The target is an Imm1 family immunity protein from Allokutzneria.

Target sequence: MIVVTALMLNKPYFADSLDEAEALIDDVLSGNYWQNMTKLYMADRRAVDGFYPEHQFGLGTDRYGRFAAAHYVTDSGDGMVRQSLNPAPPADAPRIICDAESEIFFPASAVISHAAAKEAAMEYCRTGALPTNLIWQPCYWC

Starting minibinder sequence: MINLRKALRIVLREMGLEGIALIDFDILASKLRRLQKRKFERGEGDLSKEDIRRVIERYMRENPERFEFAL

Co-folded model of the target and the binder:
Amino acid sequence: MIVVTALMLNKPYFADSLDEAEALIDDVLSGNYWQNMTKLYMADRRAVDGFYPEHQFGLGTDRYGRFAAAHYVTDSGDGMVRQSLNPAPPADAPRIICDAESEIFFPASAVISHAAAKEAAMEYCRTGALPTNLIWQPCYWC
Amino acid sequence: MINLRKALRIVLREMGLEGIALIDFDILASKLRRLQKRKFERGEGDLSKEDIRRVIERYMRENPERFEFAL
């Protein structure tokens, strides 16, 4: 059984199926939660007290829901935080928040389409692994 | 640069705080990233375990109800 826990503006939401996860992701991509990056945690149970998956997928959007940026981290391996890489970013790439508390924004080179971000988020929900449809670059400060 | 989430998890375990909620873990991670960025900008190196412990202790003092699981 796949369960996705989503922190959307620091509030937990749960999806107990890929269809429910898709609905949450569509809501995020509409721009309703632009004020901070949404964090997704895929597991076989809800991420609750004392249980955290070793991986996290981050999904950021601009305030109008026109663009997105992706973030991936895992506690295993080298611990490298990764962000999406667009080799041809939009000329008017908006600022997308990666971490509101620390005032970190995704670079313009991380800004990707909604379609690419949704495909990546859905692959993460199925696998818990680094999505394969995106090019990735290191993220030192997100 | 340290693996911030792994380091936070290790220090929480050492302090007997592994029962912390996901939300509080995420908040602590963000606070630590802010400190890490500030130290980098000041040329003060990376986070130490003591830095992590101090951030956790401050958060506990400010939010004691969130840590009742540890009593």

All structures and changes in binding described here come from a computational model, and none has been measured.

## Variant 1: E18->P, R34->N

With E18->P and R34->N, the binder is predicted to bind more weakly, so the starting design remains the parent. On helix 2, N34 gives up arginine's salt bridge to target E101 but stays against target S102. Loop position 18 only grazes the target, though proline could restrict the loop's shape. Either substitution might be responsible.

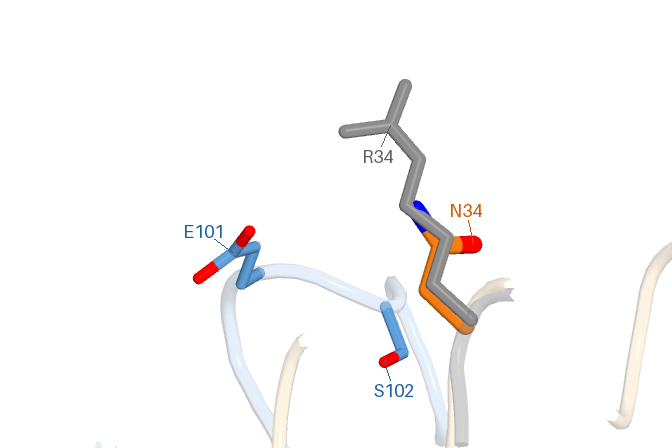
R34->N beside target E101 and S102, with the old side chain gray, the new one orange and target residues blue. The close-ups each come from a single predicted structure, whose polar contacts are dashed; the description keeps to bonds found in a majority of the models.

## Variant 2: M1->F, A21->M

M1->F and A21->M leave predicted binding about the same, and neither is kept. Phenylalanine lies against target Y140 and W141 just as methionine does, while loop position 21 stays peripheral. Neither larger side chain finds a new partner.

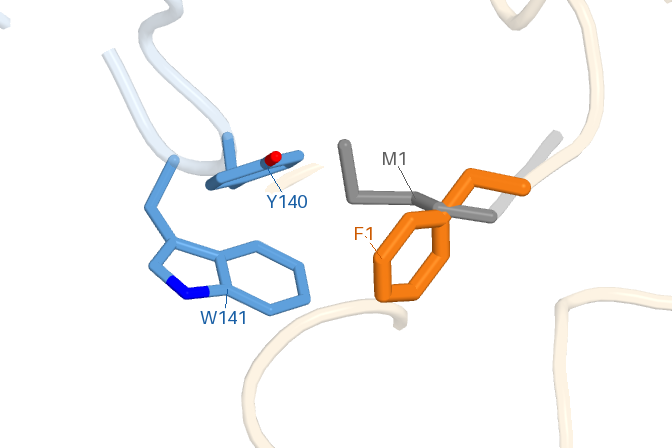
M1->F beside target Y140 and W141.

## Variant 3: M1->H, Q36->R

Combining M1->H with Q36->R gives a predicted gain, and this variant becomes the parent. H1 loses the packing against target W141 but hydrogen-bonds to target Y140, while R36, like the glutamine, only brushes W141. A polar ring may suit the tyrosine, although the histidine is not tested alone.

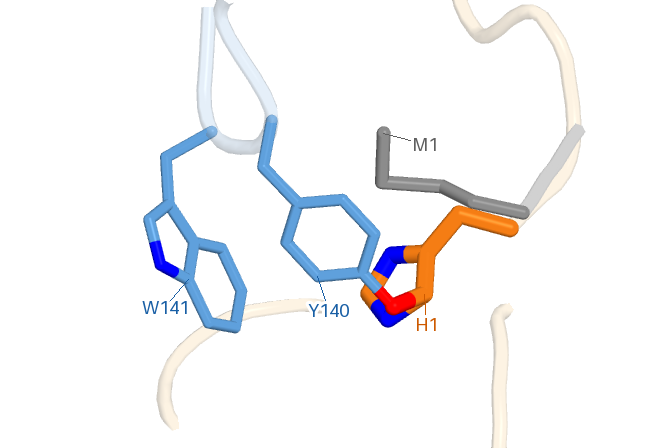
M1->H beside target Y140 and W141.

## Variant 4: I20->V, L22->F

Predicted binding is much weaker with I20->V and L22->F, and both are dropped. F22 adds target T5 and A47 to leucine's partners L7, Y41 and Y52, but binder position 20 loses its backbone hydrogen bond to target G50. Binder K6 and K37 also lose hydrogen bonds. The ring may be too bulky for this hydrophobic site, gaining contacts at the price of shifting the binder.

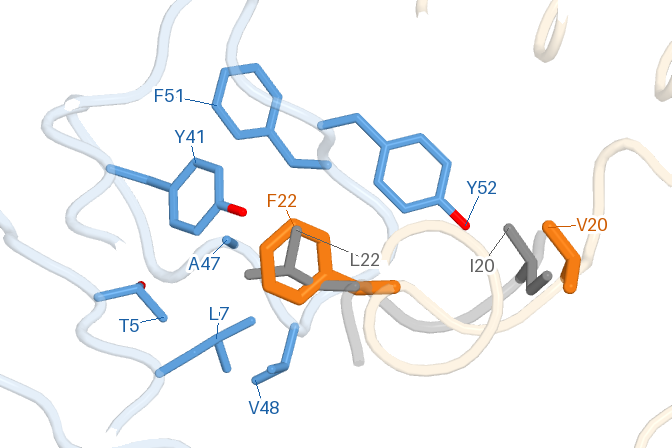
L22->F and I20->V with target T5, L7, Y41, A47 and Y52.

## Variant 5: R5->F, I20->L

The variant carrying R5->F and I20->L is predicted to bind more tightly and takes over as parent. On helix 1, position 5 trades a salt bridge with target D75 for packing against target E54, H55, Q56 and V73, a surface that seems to welcome a nonpolar side chain. L20 keeps the backbone bond to target G50 and adds one to Y52, while binder N3 gains hydrogen bonds to the target backbone at T74 and G79. Both substitutions may contribute.

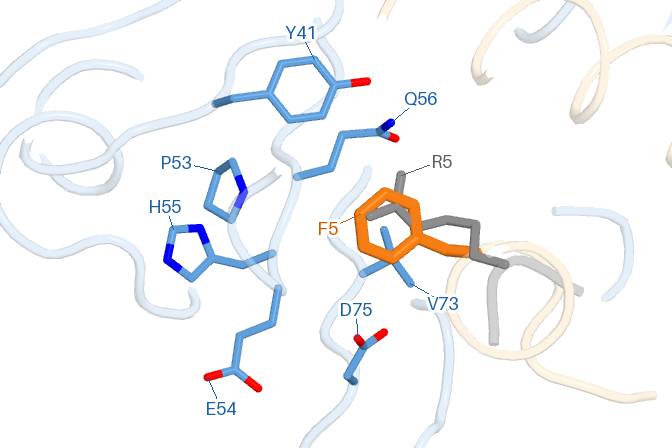
R5->F with target E54, H55, Q56, V73 and D75.

## Variant 6: L4->M, R33->K

L4->M with R33->K makes no appreciable difference to predicted binding, and the parent stands. Binder position 4 remains at the fringe, near target C142. On helix 2, K33 loses contact with target I104 but keeps D99 and C142, preserving a positive charge beside the aspartate.

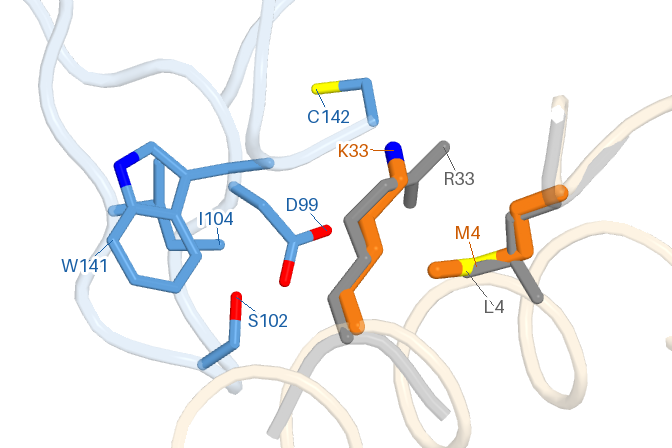
R33->K and L4->M with target D99, I104, W141 and C142.

## Variant 7: K6->R, I10->R

Predicted binding is stronger after K6->R and I10->R, and both substitutions pass into the new parent. I10 has no stable contact, whereas R10 forms a salt bridge with target D75. R6 stays against D75 without lysine's hydrogen bond to its backbone. Elsewhere, binder R9 gains a hydrogen bond to the backbone of target Y52, and binder L22 reaches target A47, so the benefit may reflect better overall seating as well as added charge.

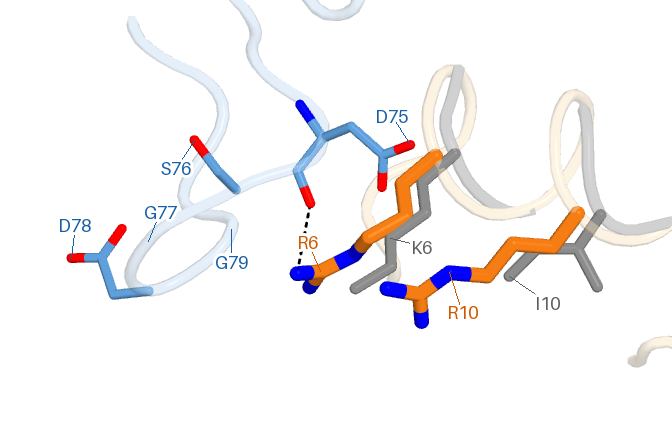
K6->R and I10->R beside the target loop from D75 to G79.

## Variant 8: R34->K, L71->Q

The pair R34->K and L71->Q is predicted to bind about as well as the parent and is not adopted. K34 makes a salt bridge to target E101 that R34 lacks in this parent, and the binder's last residue has no stable contact either way. That bridge seems to be worth little, perhaps because water competes for both charges.

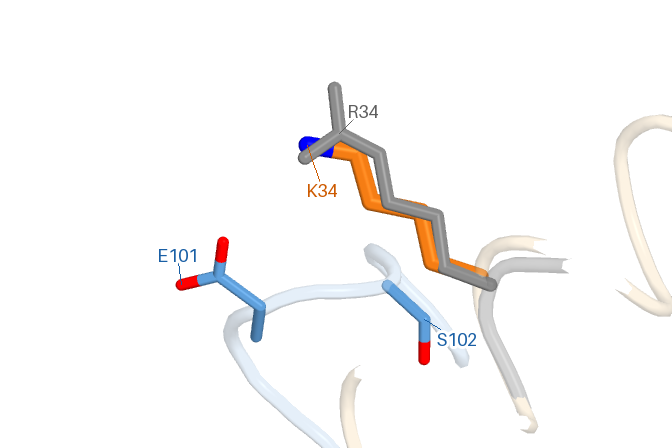
R34->K beside target E101 and S102.

## Variant 9: E18->K, R33->K

Predicted binding holds steady with E18->K and R33->K, so the parent stays. Binder position 18 still only skims the target despite its reversed charge. K33 loses the salt bridge to target D99 and contact with I104, but hydrogen-bonds to the backbone of target C142. That bond, with a new bridge from binder R6 to target D75, may compensate.

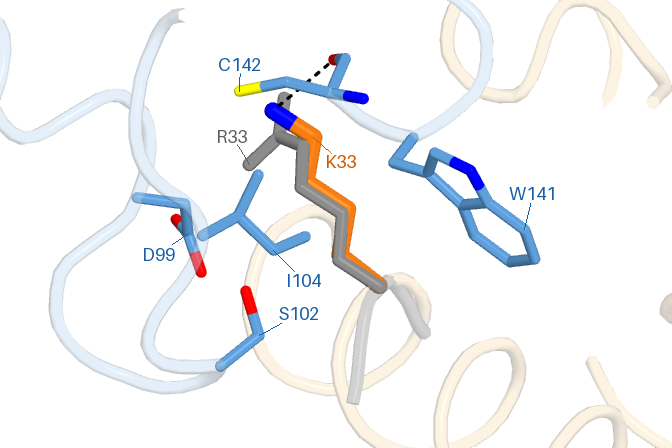
R33->K with target D99, I104 and C142.

## Variant 10: F5->L, L12->Q

F5->L and L12->Q bring neither a predicted gain nor a loss, and are set aside. Of phenylalanine's partners, L5 keeps only target V73, and binder R9 and R10 lose polar contacts. In return, Q12 hydrogen-bonds to target Y52 and binder R13 pairs with target E54. These additions along helix 1 could be masking a cost of the smaller side chain.

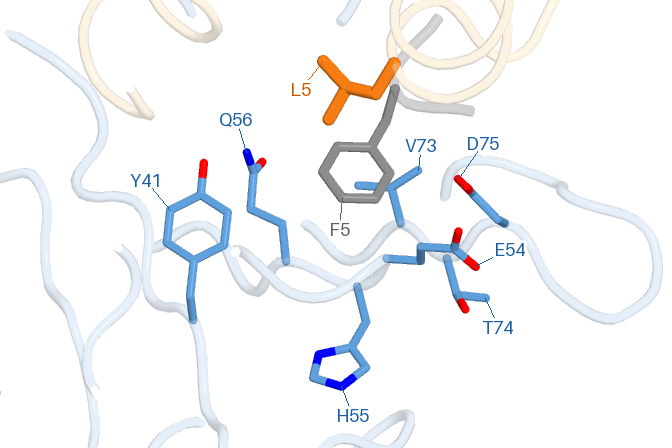
F5->L with target E54, H55, Q56 and V73.

## Variant 11: H1->I, G19->S

H1->I together with G19->S produces a predicted loss, and the parent is retained. I1 still rests against target Y140 and S19 hardly meets the target, while binder N3 loses its packing against target G79. These small differences do not explain the result well. The loop may need glycine's flexibility, or Y140 may prefer histidine.

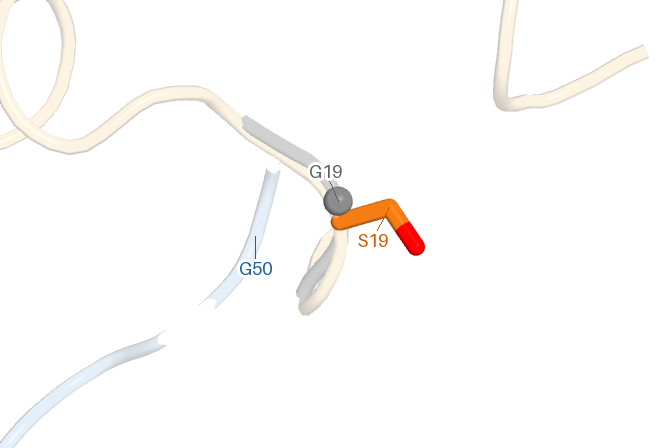
G19->S beside target G50.

## Variant 12: R9->W, L22->H

With R9->W and L22->H, the binder is predicted to bind far more weakly, and the variant is discarded. W9 lies against target Y52 and P53 but loses arginine's hydrogen bonds to their backbone and its salt bridge to target D75. H22 loses target L7 and brings a polar ring into a largely hydrophobic site. Binder R6 and R10 also let go of D75. Either substitution could plausibly do the damage.

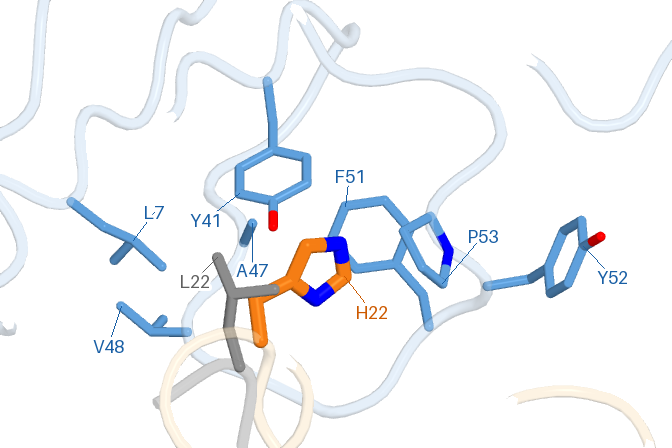
L22->H with target L7, Y41, A47, F51, Y52 and P53.

## Variant 13: L20->A, R34->H

L20->A and R34->H have little effect on predicted binding, and the parent is unchanged. A20 bonds to target G50 and Y52 through its backbone, which suggests that a large side chain is unnecessary there. H34 retains the contact with target S102 and adds a backbone hydrogen bond, so arginine's charge looks dispensable too.

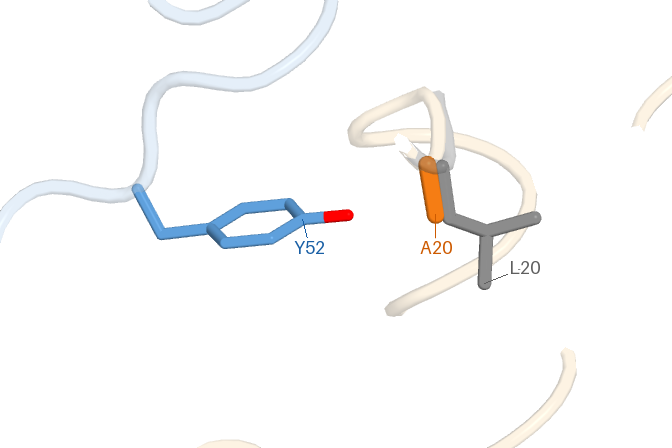
L20->A beside target Y52.

## Variant 14: R6->K, D26->E

After R6->K and D26->E, predicted binding is level with the parent, which stays in place. E26 still touches target L7 and K39, exchanging the K39 salt bridge for hydrogen bonds to target Y41 and Q56. K6 remains against target D75. Binder R10 loses its bridge to D75, again without a net predicted loss, so that contact does not appear essential.

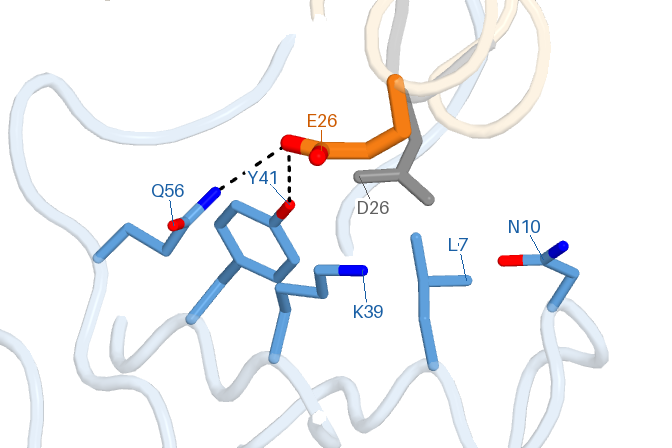
D26->E with target L7, K39, Y41 and Q56.

## Variant 15: R6->F, K37->F

R6->F and K37->F cause a large predicted loss and are rejected. On helix 2, K37 donates hydrogen bonds to the backbone of target S102 and E103, whereas phenylalanine has no side-chain donor and finds no lasting contact. F6 still meets target D75 but offers it no positive charge, and the bridge from binder R10 disappears. Both sites probably favor polar, basic side chains, though their shares of the loss cannot be separated.

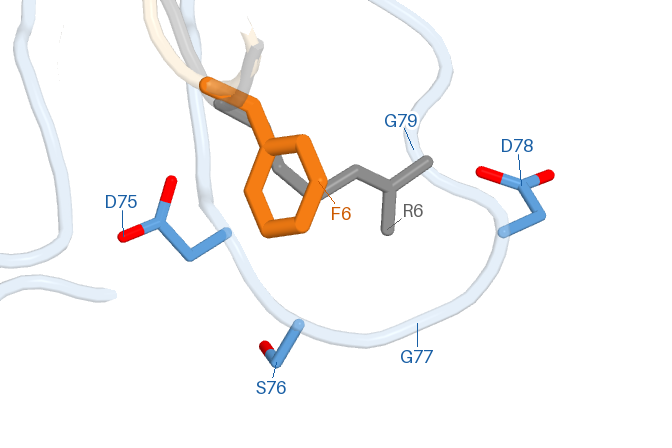
R6->F beside the target loop from D75 to G79.

## Variant 16: F5->L, L22->E

Predicted binding is far weaker with F5->L and L22->E, so neither goes forward. E22 keeps target L7 and Y52 but loses Y41 and A47. L5 again holds only target V73, with the same losses at binder R9 and R10 as in variant 10. Since that variant tolerates L5, albeit with a different companion, suspicion falls on glutamate, whose charge would be costly to bury among hydrophobic residues.

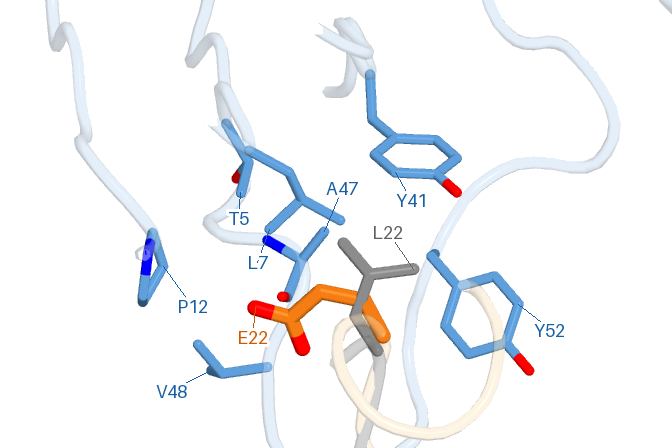
L22->E with target L7, Y41, A47 and Y52.

## Variant 17: R33->K, R36->K

R33->K and R36->K leave predicted binding essentially unchanged, and the parent keeps its arginines. K33 gives up the salt bridge with target D99 and the contact with I104. K36 comes in from the margin to lie against target W141 and hydrogen-bond to the backbone of Y140. Both preserve the charge, and the exact contacts seem to matter little here.

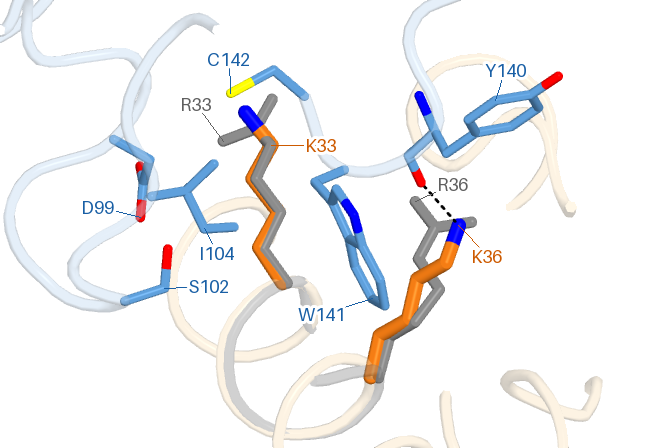
R33->K and R36->K with target D99, I104, Y140, W141 and C142.

## Variant 18: L17->Y, A21->W

The loop substitutions L17->Y and A21->W give weaker predicted binding and are not kept. Y17, like leucine, only grazes target Y52. W21 gains packing against target D49, while binder S30 loses its packing against target E101. A bulky ring may be a poor partner for aspartate, but the contacts offer no clear cause.

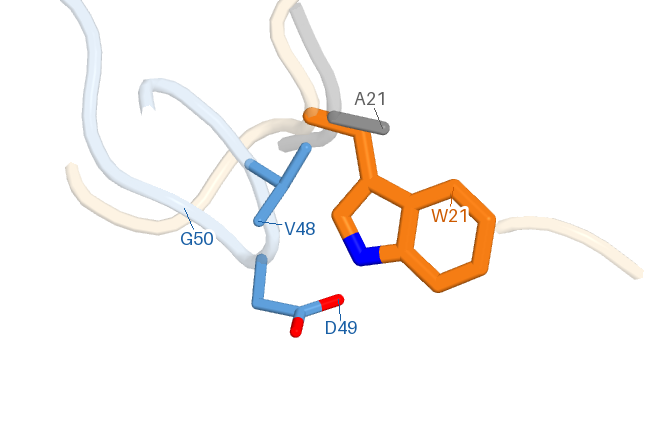
A21->W beside target V48, D49 and G50.

## Variant 19: L22->I, F25->W

With L22->I and F25->W, the binder is predicted to bind about as tightly as the parent, which is retained. I22 keeps target L7, Y41 and A47 and exchanges Y52 for P53. W25 sits against target Y52 as phenylalanine does. Preserving an aliphatic residue at one position and an aromatic at the other probably explains the tolerance.

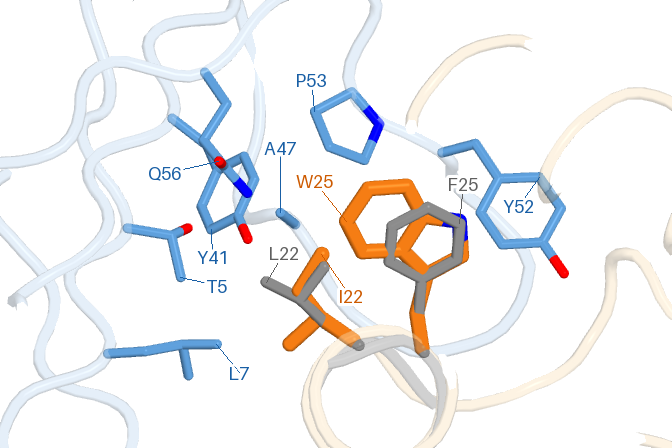
L22->I and F25->W with target L7, Y41, A47, Y52 and P53.

## The final design and what the target favors

Variant 7 is the best design overall and is predicted to bind much more tightly than the start. It carries M1->H, R5->F, K6->R, I10->R, I20->L and Q36->R.

Final sequence: HINLFRALRRVLREMGLEGLALIDFDILASKLRRLRKRKFERGEGDLSKEDIRRVIERYMRENPERFEFAL

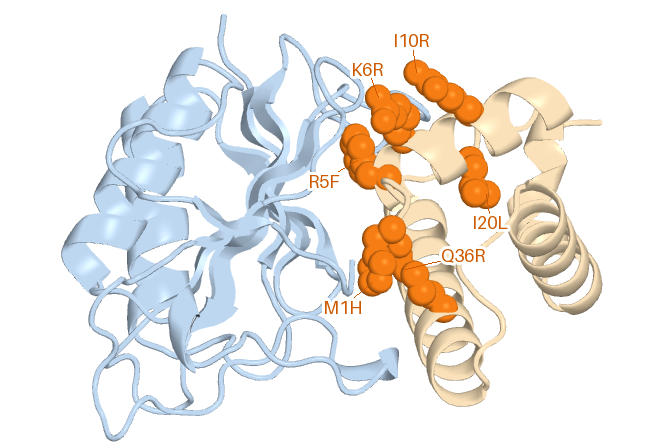
The final complex, with the target pale blue, the binder pale orange and side chains that differ from the start as orange spheres.

Because the substitutions come in pairs, preferences at single positions are inferences. The most consistent is at binder position 22, where the predictions favor leucine or isoleucine against target L7, Y41 and A47. Nearby, an aromatic residue at binder position 25 covers target Y52, and position 20 contributes through its backbone.

On helix 1, the predictions favor a hydrophobic residue at position 5, against target V73, and basic residues at 6, 9 and 10, around target D75. Binder R9 and N3 also hydrogen-bond to the target backbone, and histidine appears to suit position 1 beside target Y140. On helix 2, the favored pattern is an acidic residue at 26 near target K39, a basic one at 33 near target D99, and lysine at 37 reaching the backbone of target S102 and E103.

The predictions argue against aromatic or charged residues at binder position 22, and against aromatics in place of the basic residues at 6, 9 and 37. The binder loop from 17 to 21 also calls for caution, since stiffening it or adding large rings accompanies predicted losses even where it scarcely meets the target.